# Editing a minibinder against thiosulfate dehydrogenase

A histidine at the end of a CXXCH heme-attachment motif marks this site on thiosulfate dehydrogenase from Deinococci, the target of a 64-residue minibinder.

Target sequence: MNRYLSVGIFAAGLGLCAVAAQPQSGGFTAAQATQGQAIYANHCASCHGAKLQGGAGPALSGSTFASTWESGGKTADDLYYIIHTQMPLTAPGSLSEAQYLSVTAYILQQNGYKPGNVALSSKNLKSVKLTKK

Starting binder: GYSAEILIYLKVAQLKYEKAKKQGYLTSKQEELYRKIEKKVENGDEDEEELKALFKEFRDTFPF

Predicted complex (target, then binder):
Amino acid sequence: MNRYLSVGIFAAGLGLCAVAAQPQSGGFTAAQATQGQAIYANHCASCHGAKLQGGAGPALSGSTFASTWESGGKTADDLYYIIHTQMPLTAPGSLSEAQYLSVTAYILQQNGYKPGNVALSSKNLKSVKLTKK
Amino acid sequence: GYSAEILIYLKVAQLKYEKAKKQGYLTSKQEELYRKIEKKVENGDEDEEELKALFKEFRDTFPF
């Protein structure tokens, strides 16, 4: 009935690798972004480019994305709203909410936003700020 | 005929034009550019680089 906890203190004096405290943009998961990649390839890439470089539709990366979405205090909610209501252009609103959230997460990841432990959802869309770099 | 890329550009332009016209947002510039595209396609003009330039100019009159 006696628990002796052997406290093995590993005092490994590891030099701190500089984990630069980069602002985690968070609010989507890596799994969502991976799922979003498949959605993007199947429904978006023919117009926006396999590398988000644009084509028949505008670029979804680089300076075009920055000027459209990363100015004026926009959030992931603004991006999601346009995608969810207007895209794909041939069949607007035809994907599930989960699919639209996943492709939004993918586009954010491709633009340098870091995933975290909280899934992108209707609860946090307005909290994910799109910031000019 | 036209490459698959040009056919996609054309479909997108048609959908954007039709929506803007139906919803009353079509600008004079958008109409002018779409008419140029339409005329080239009707005439069978196969200068795809010139067509792409017109499509991109038309695309860029829309916010997204």

All structures and effects on binding are a prediction model's presumably reasonable guesses, not measurements. Each trial is compared with the parent sequence, the best design so far.

## Trial 1: R59Q

Problem: Binder R59, in helix 3, hydrogen-bonds to the backbone of target G55 and lies against G57 and P58. Can glutamine take its place?

Solution: The variant is predicted to bind more weakly. It cannot be placed reliably on the target, perhaps because glutamine is too short to hold this loop.

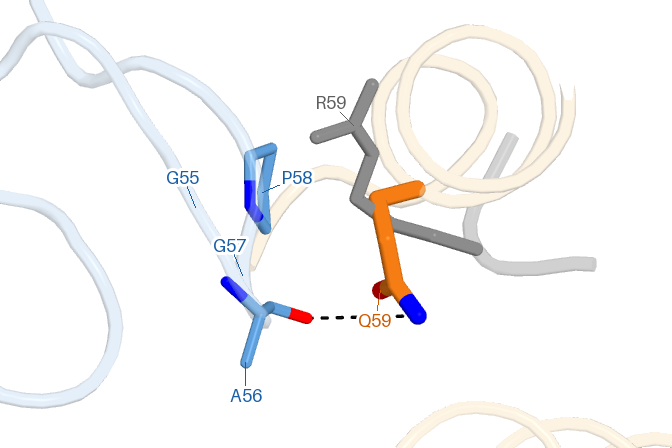
R59Q near target G55, A56, G57 and P58, with the old side chain gray, the new one orange and target residues blue. In every panel, a dashed line is a polar contact in that particular model; the discussion ignores those that don't recur across predictions.

## Trial 2: K19N

Problem: Binder K19, in helix 1, hydrogen-bonds to target Q86. What does a shorter, neutral asparagine do?

Solution: The edit is predicted to be advantageous and joins the parent sequence. The pose shifts, and N19 hydrogen-bonds to the backbone of target L89. Binder Q23 now bonds to the backbone of target T85, binder Y25 meets target Q86, and binder R59 reaches target A56. Binder V12 and L15 lose target L89 and T90, respectively. The new backbone bonds plausibly outweigh these losses.

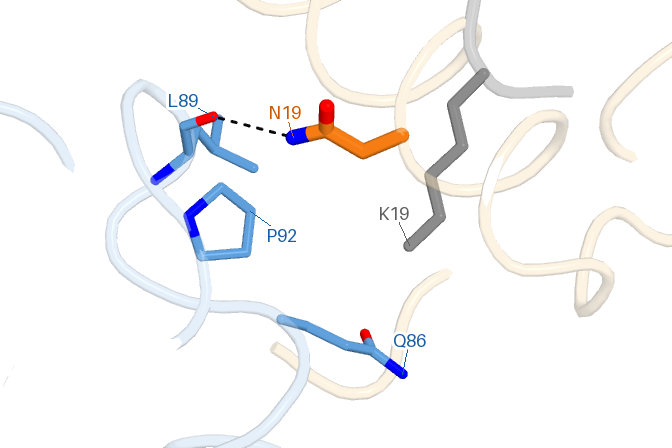
K19N beside target Q86, L89 and P92.

## Trial 3: Q23T

Problem: Binder Q23, in helix 1, bonds to the backbone of target T85. How does threonine compare?

Solution: Binding is predicted to be weaker. T23 has no lasting contact, binder N19 loses its backbone bond, and binder Y25 and F64 lose target Q86 and I107, respectively, although binder V12 regains target L89. Glutamine's reach probably helps seat the helix.

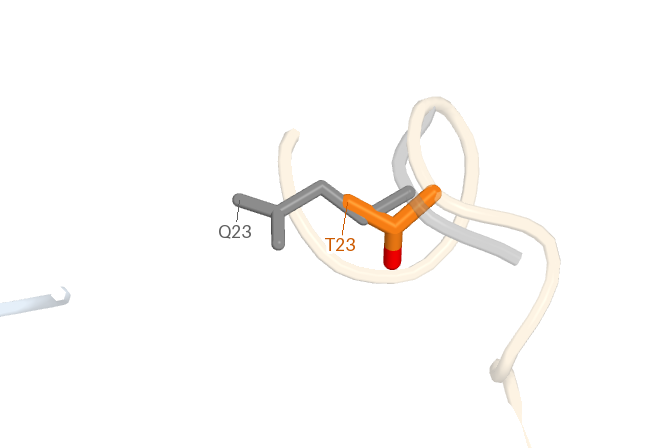
Q23T, with the old binder superimposed on the new pose.

## Trial 4: F64M

Problem: The binder's terminal loop residue, F64, now sits among target H48, L60, L79, I82, I83, M87 and I107. What happens with methionine?

Solution: The edit is predicted to be tolerated, with no gain, so F64 stays. M64 touches target L60, W69, I83 and M87. A large, flexible, nonpolar side chain apparently also suits this hydrophobic pocket.

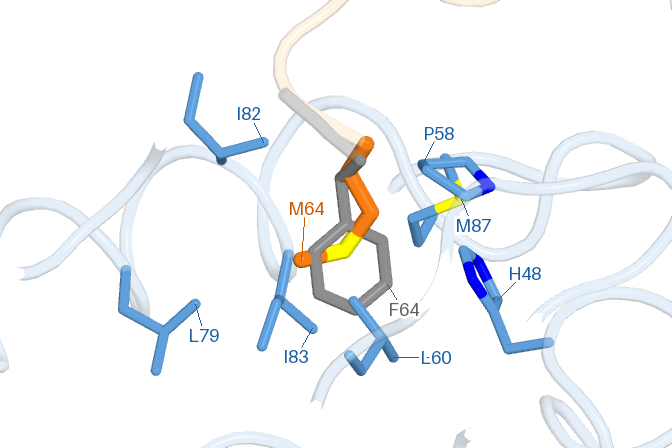
F64M among target H48, L60, L79, I82, I83 and M87.

## Trial 5: F64T

Problem: Binder F64 occupies the pocket around target L60, I83 and M87. Can threonine serve there?

Solution: This variant is predicted to bind far more weakly, and its position on the target is uncertain. Threonine is probably too small and polar to fill the pocket.

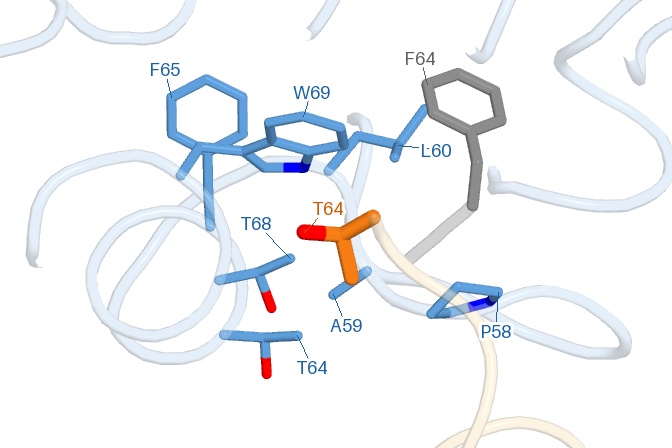
F64T overlaid on the earlier pose, near target P58, L60, T68 and W69.

## Trial 6: I8F

Problem: Binder I8, in helix 1, makes no consistent contact with the target. Does phenylalanine change anything?

Solution: The design is predicted to bind more tightly and becomes the parent sequence. F8 rests on target A56, suggesting that the ring spans a gap that isoleucine leaves open.

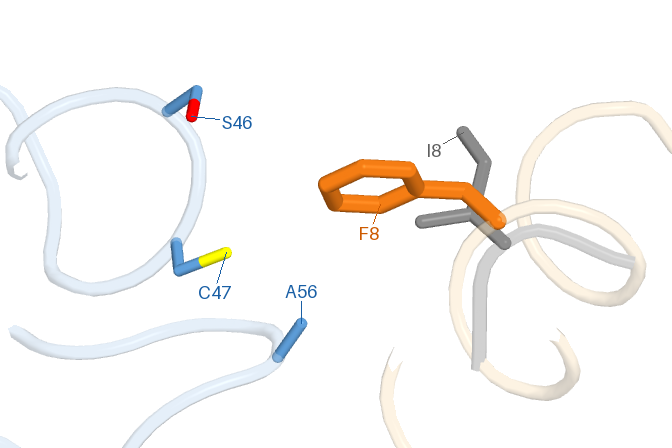
I8F beside target S46, C47 and A56.

## Trial 7: F62L

Problem: Binder F62, in the terminal loop, only grazes target P58. What follows from changing it to leucine?

Solution: The edit is predicted to be severely damaging. L62 still grazes P58, so direct contact does not explain the result. Binder N19 loses its backbone bond, and binder F64 trades target I107 for W69. The F62 ring may help shape the binder's own loop.

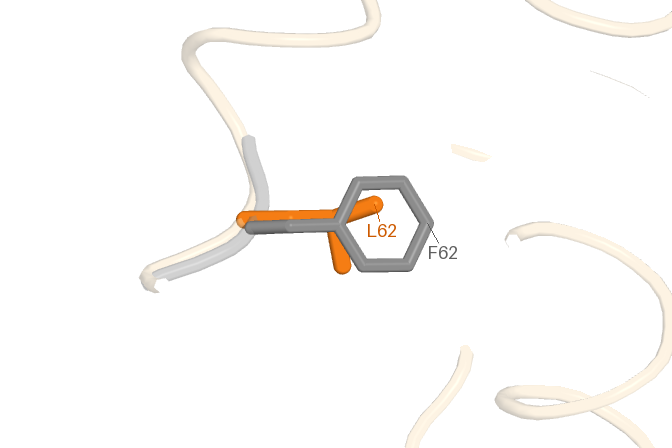
The binder's F62L edit in close-up.

## Trial 8: F64M

Problem: With binder F8 in place, F64 keeps the same pocket contacts, including target L79 and I107. How does methionine fare now?

Solution: Predicted binding is again about the same, and F64 stays. M64 contacts target H48, L60, W69, I82, I83 and M87, which suggests that nonpolar bulk matters more here than aromaticity.

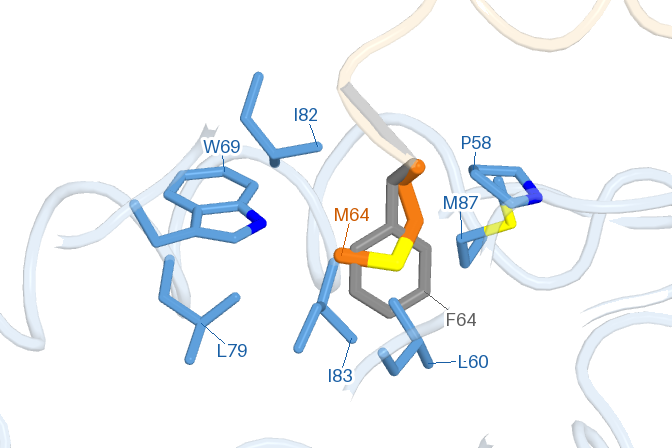
F64M among target L60, W69, L79, I82, I83 and M87.

## Trial 9: L15N

Problem: Binder L15, in helix 1, leans on target L89. What does the similarly sized asparagine do?

Solution: The variant is predicted to bind more weakly. N15 still touches L89, as binder V12 now does, but a polar amide is probably a poorer partner for that leucine.

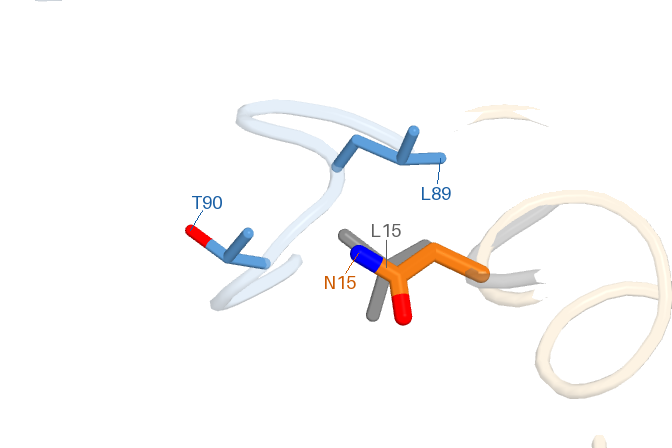
L15N beside target L89 and T90.

## Trial 10: N19D

Problem: Binder N19 bonds to the backbone of target L89. How does aspartate, similar in shape but charged, behave?

Solution: Far weaker binding is predicted. D19 makes no stable contact, and binder Q23 loses its bond to target T85. Asparagine likely donates a hydrogen bond to a backbone carbonyl, which a carboxylate cannot do.

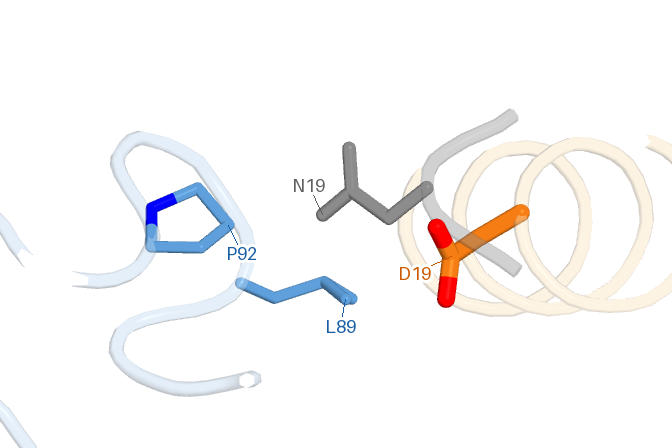
N19D near target L89 and P92.

## Trial 11: Y9K

Problem: Binder Y9, in helix 1, lies against target A56. What if it becomes lysine?

Solution: The edit is predicted to be tolerated but is not kept. K9 only brushes A56, so the tyrosine contact seems to contribute little.

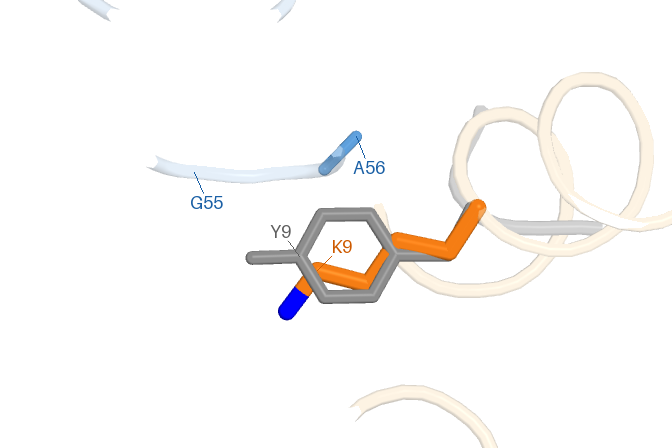
Y9K beside target G55 and A56.

## Trial 12: F64G

Problem: Binder F64 reaches target L79, I107 and the neighboring pocket residues. What happens with glycine, which has no side chain?

Solution: The design is predicted to bind far more weakly. No dependable pose emerges, presumably because the pocket is left empty and the tail is more flexible.

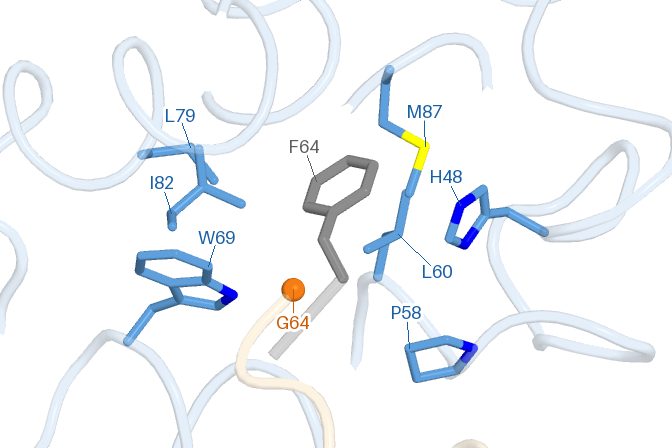
F64G overlaid on the earlier pose, near target H48, L60, W69, L79, I82 and M87.

## Trial 13: F64A

Problem: Can alanine stand in for binder F64 against target L60, I83 and the rest of the pocket?

Solution: This edit, too, is predicted to be very damaging, with no reliable placement. A methyl group is nonpolar but apparently much too small.

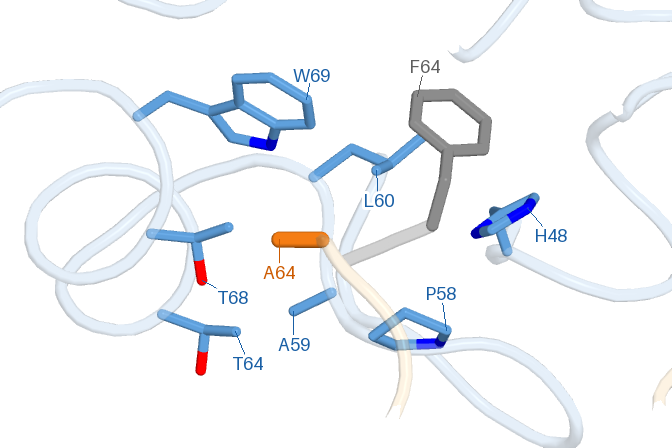
F64A overlaid on the earlier pose, near target H48, P58, L60 and W69.

## Trial 14: K16A

Problem: Binder K16, in helix 1, rests against target L89. What does trimming it to alanine do?

Solution: Predicted binding is essentially unchanged, and the parent sequence stands. A16 scarcely reaches L89. Binder V12 now touches target C47 and binder Y25 hydrogen-bonds to target Q86, which may compensate.

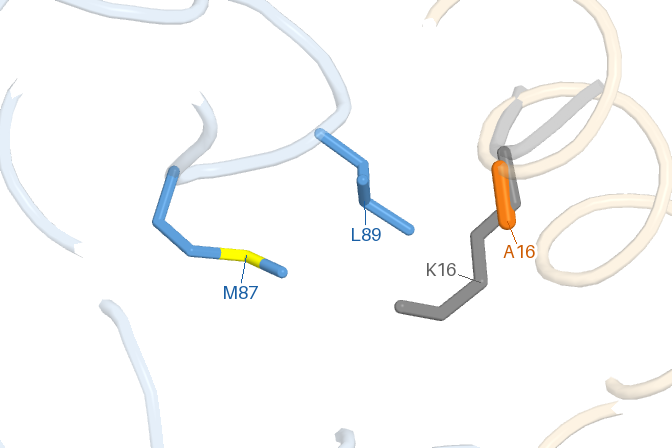
K16A beside target M87 and L89.

## Trial 15: K16R

Problem: Binder K16 still lies on target L89. What about arginine, which keeps the charge?

Solution: The variant is predicted to bind more tightly and becomes the parent sequence. R16 keeps the L89 contact, and binder L15 regains target T90. Arginine may seat the helix better, though the contacts offer only a partial explanation.

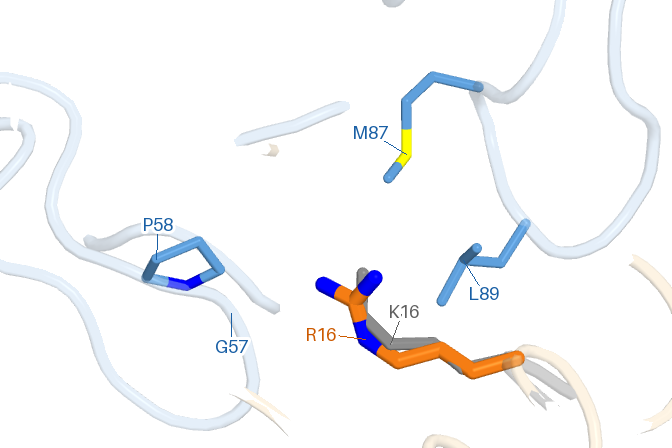
K16R near target G57, P58, M87 and L89.

## Trial 16: N19E

Problem: Binder N19 retains its bond to the backbone of target L89. How does the longer, acidic glutamate fare?

Solution: The edit is predicted to be strongly damaging. E19 loses the bond and merely skims target P92, while binder L15 loses target T90. As with aspartate, the missing hydrogen-bond donor is a likely cause.

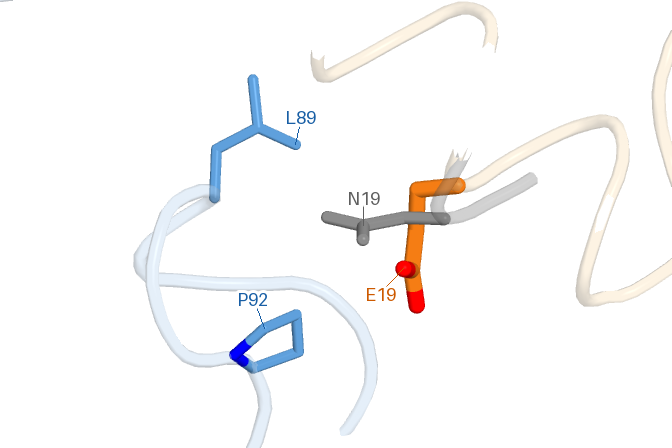
N19E near target L89 and P92.

## The final design: I8F, K16R and K19N

The best design comes from trial 15. It is predicted to bind far more tightly than the start, with a confidently modelled interface.

Final binder: GYSAEILFYLKVAQLRYENAKKQGYLTSKQEELYRKIEKKVENGDEDEEELKALFKEFRDTFPF

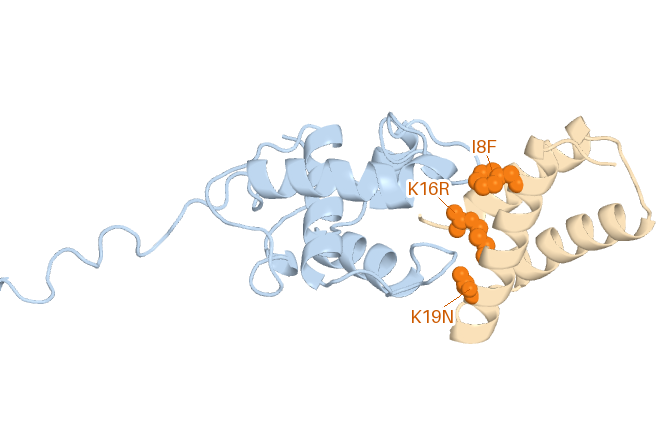
The final complex, with the target pale blue, the binder pale orange and the changed side chains as orange spheres.

## What this target wants

The predictions favor a large nonpolar side chain at binder position 64, either phenylalanine or methionine, in the pocket lined by target L60, I83 and M87. Glycine, alanine and threonine are strongly disfavored there. Nearby, the backbone of binder P63 hydrogen-bonds to target W69, and phenylalanine is much preferred to leucine at binder position 62 despite minimal contact.

Hydrogen bonds to the target backbone also appear to carry the interface, with binder R59, N19 and Q23 reaching target G55, L89 and T85, respectively. The predictions disfavor the shorter replacements tried at 59 and 23, and especially acids at 19.

Along helix 1, binder position 9 accepts lysine, while position 16 accepts alanine but does best with arginine. The predictions favor phenylalanine at binder position 8, which ends up against target S46, C47 and A56, and nonpolar leucine over asparagine at binder position 15, against target L89 and T90.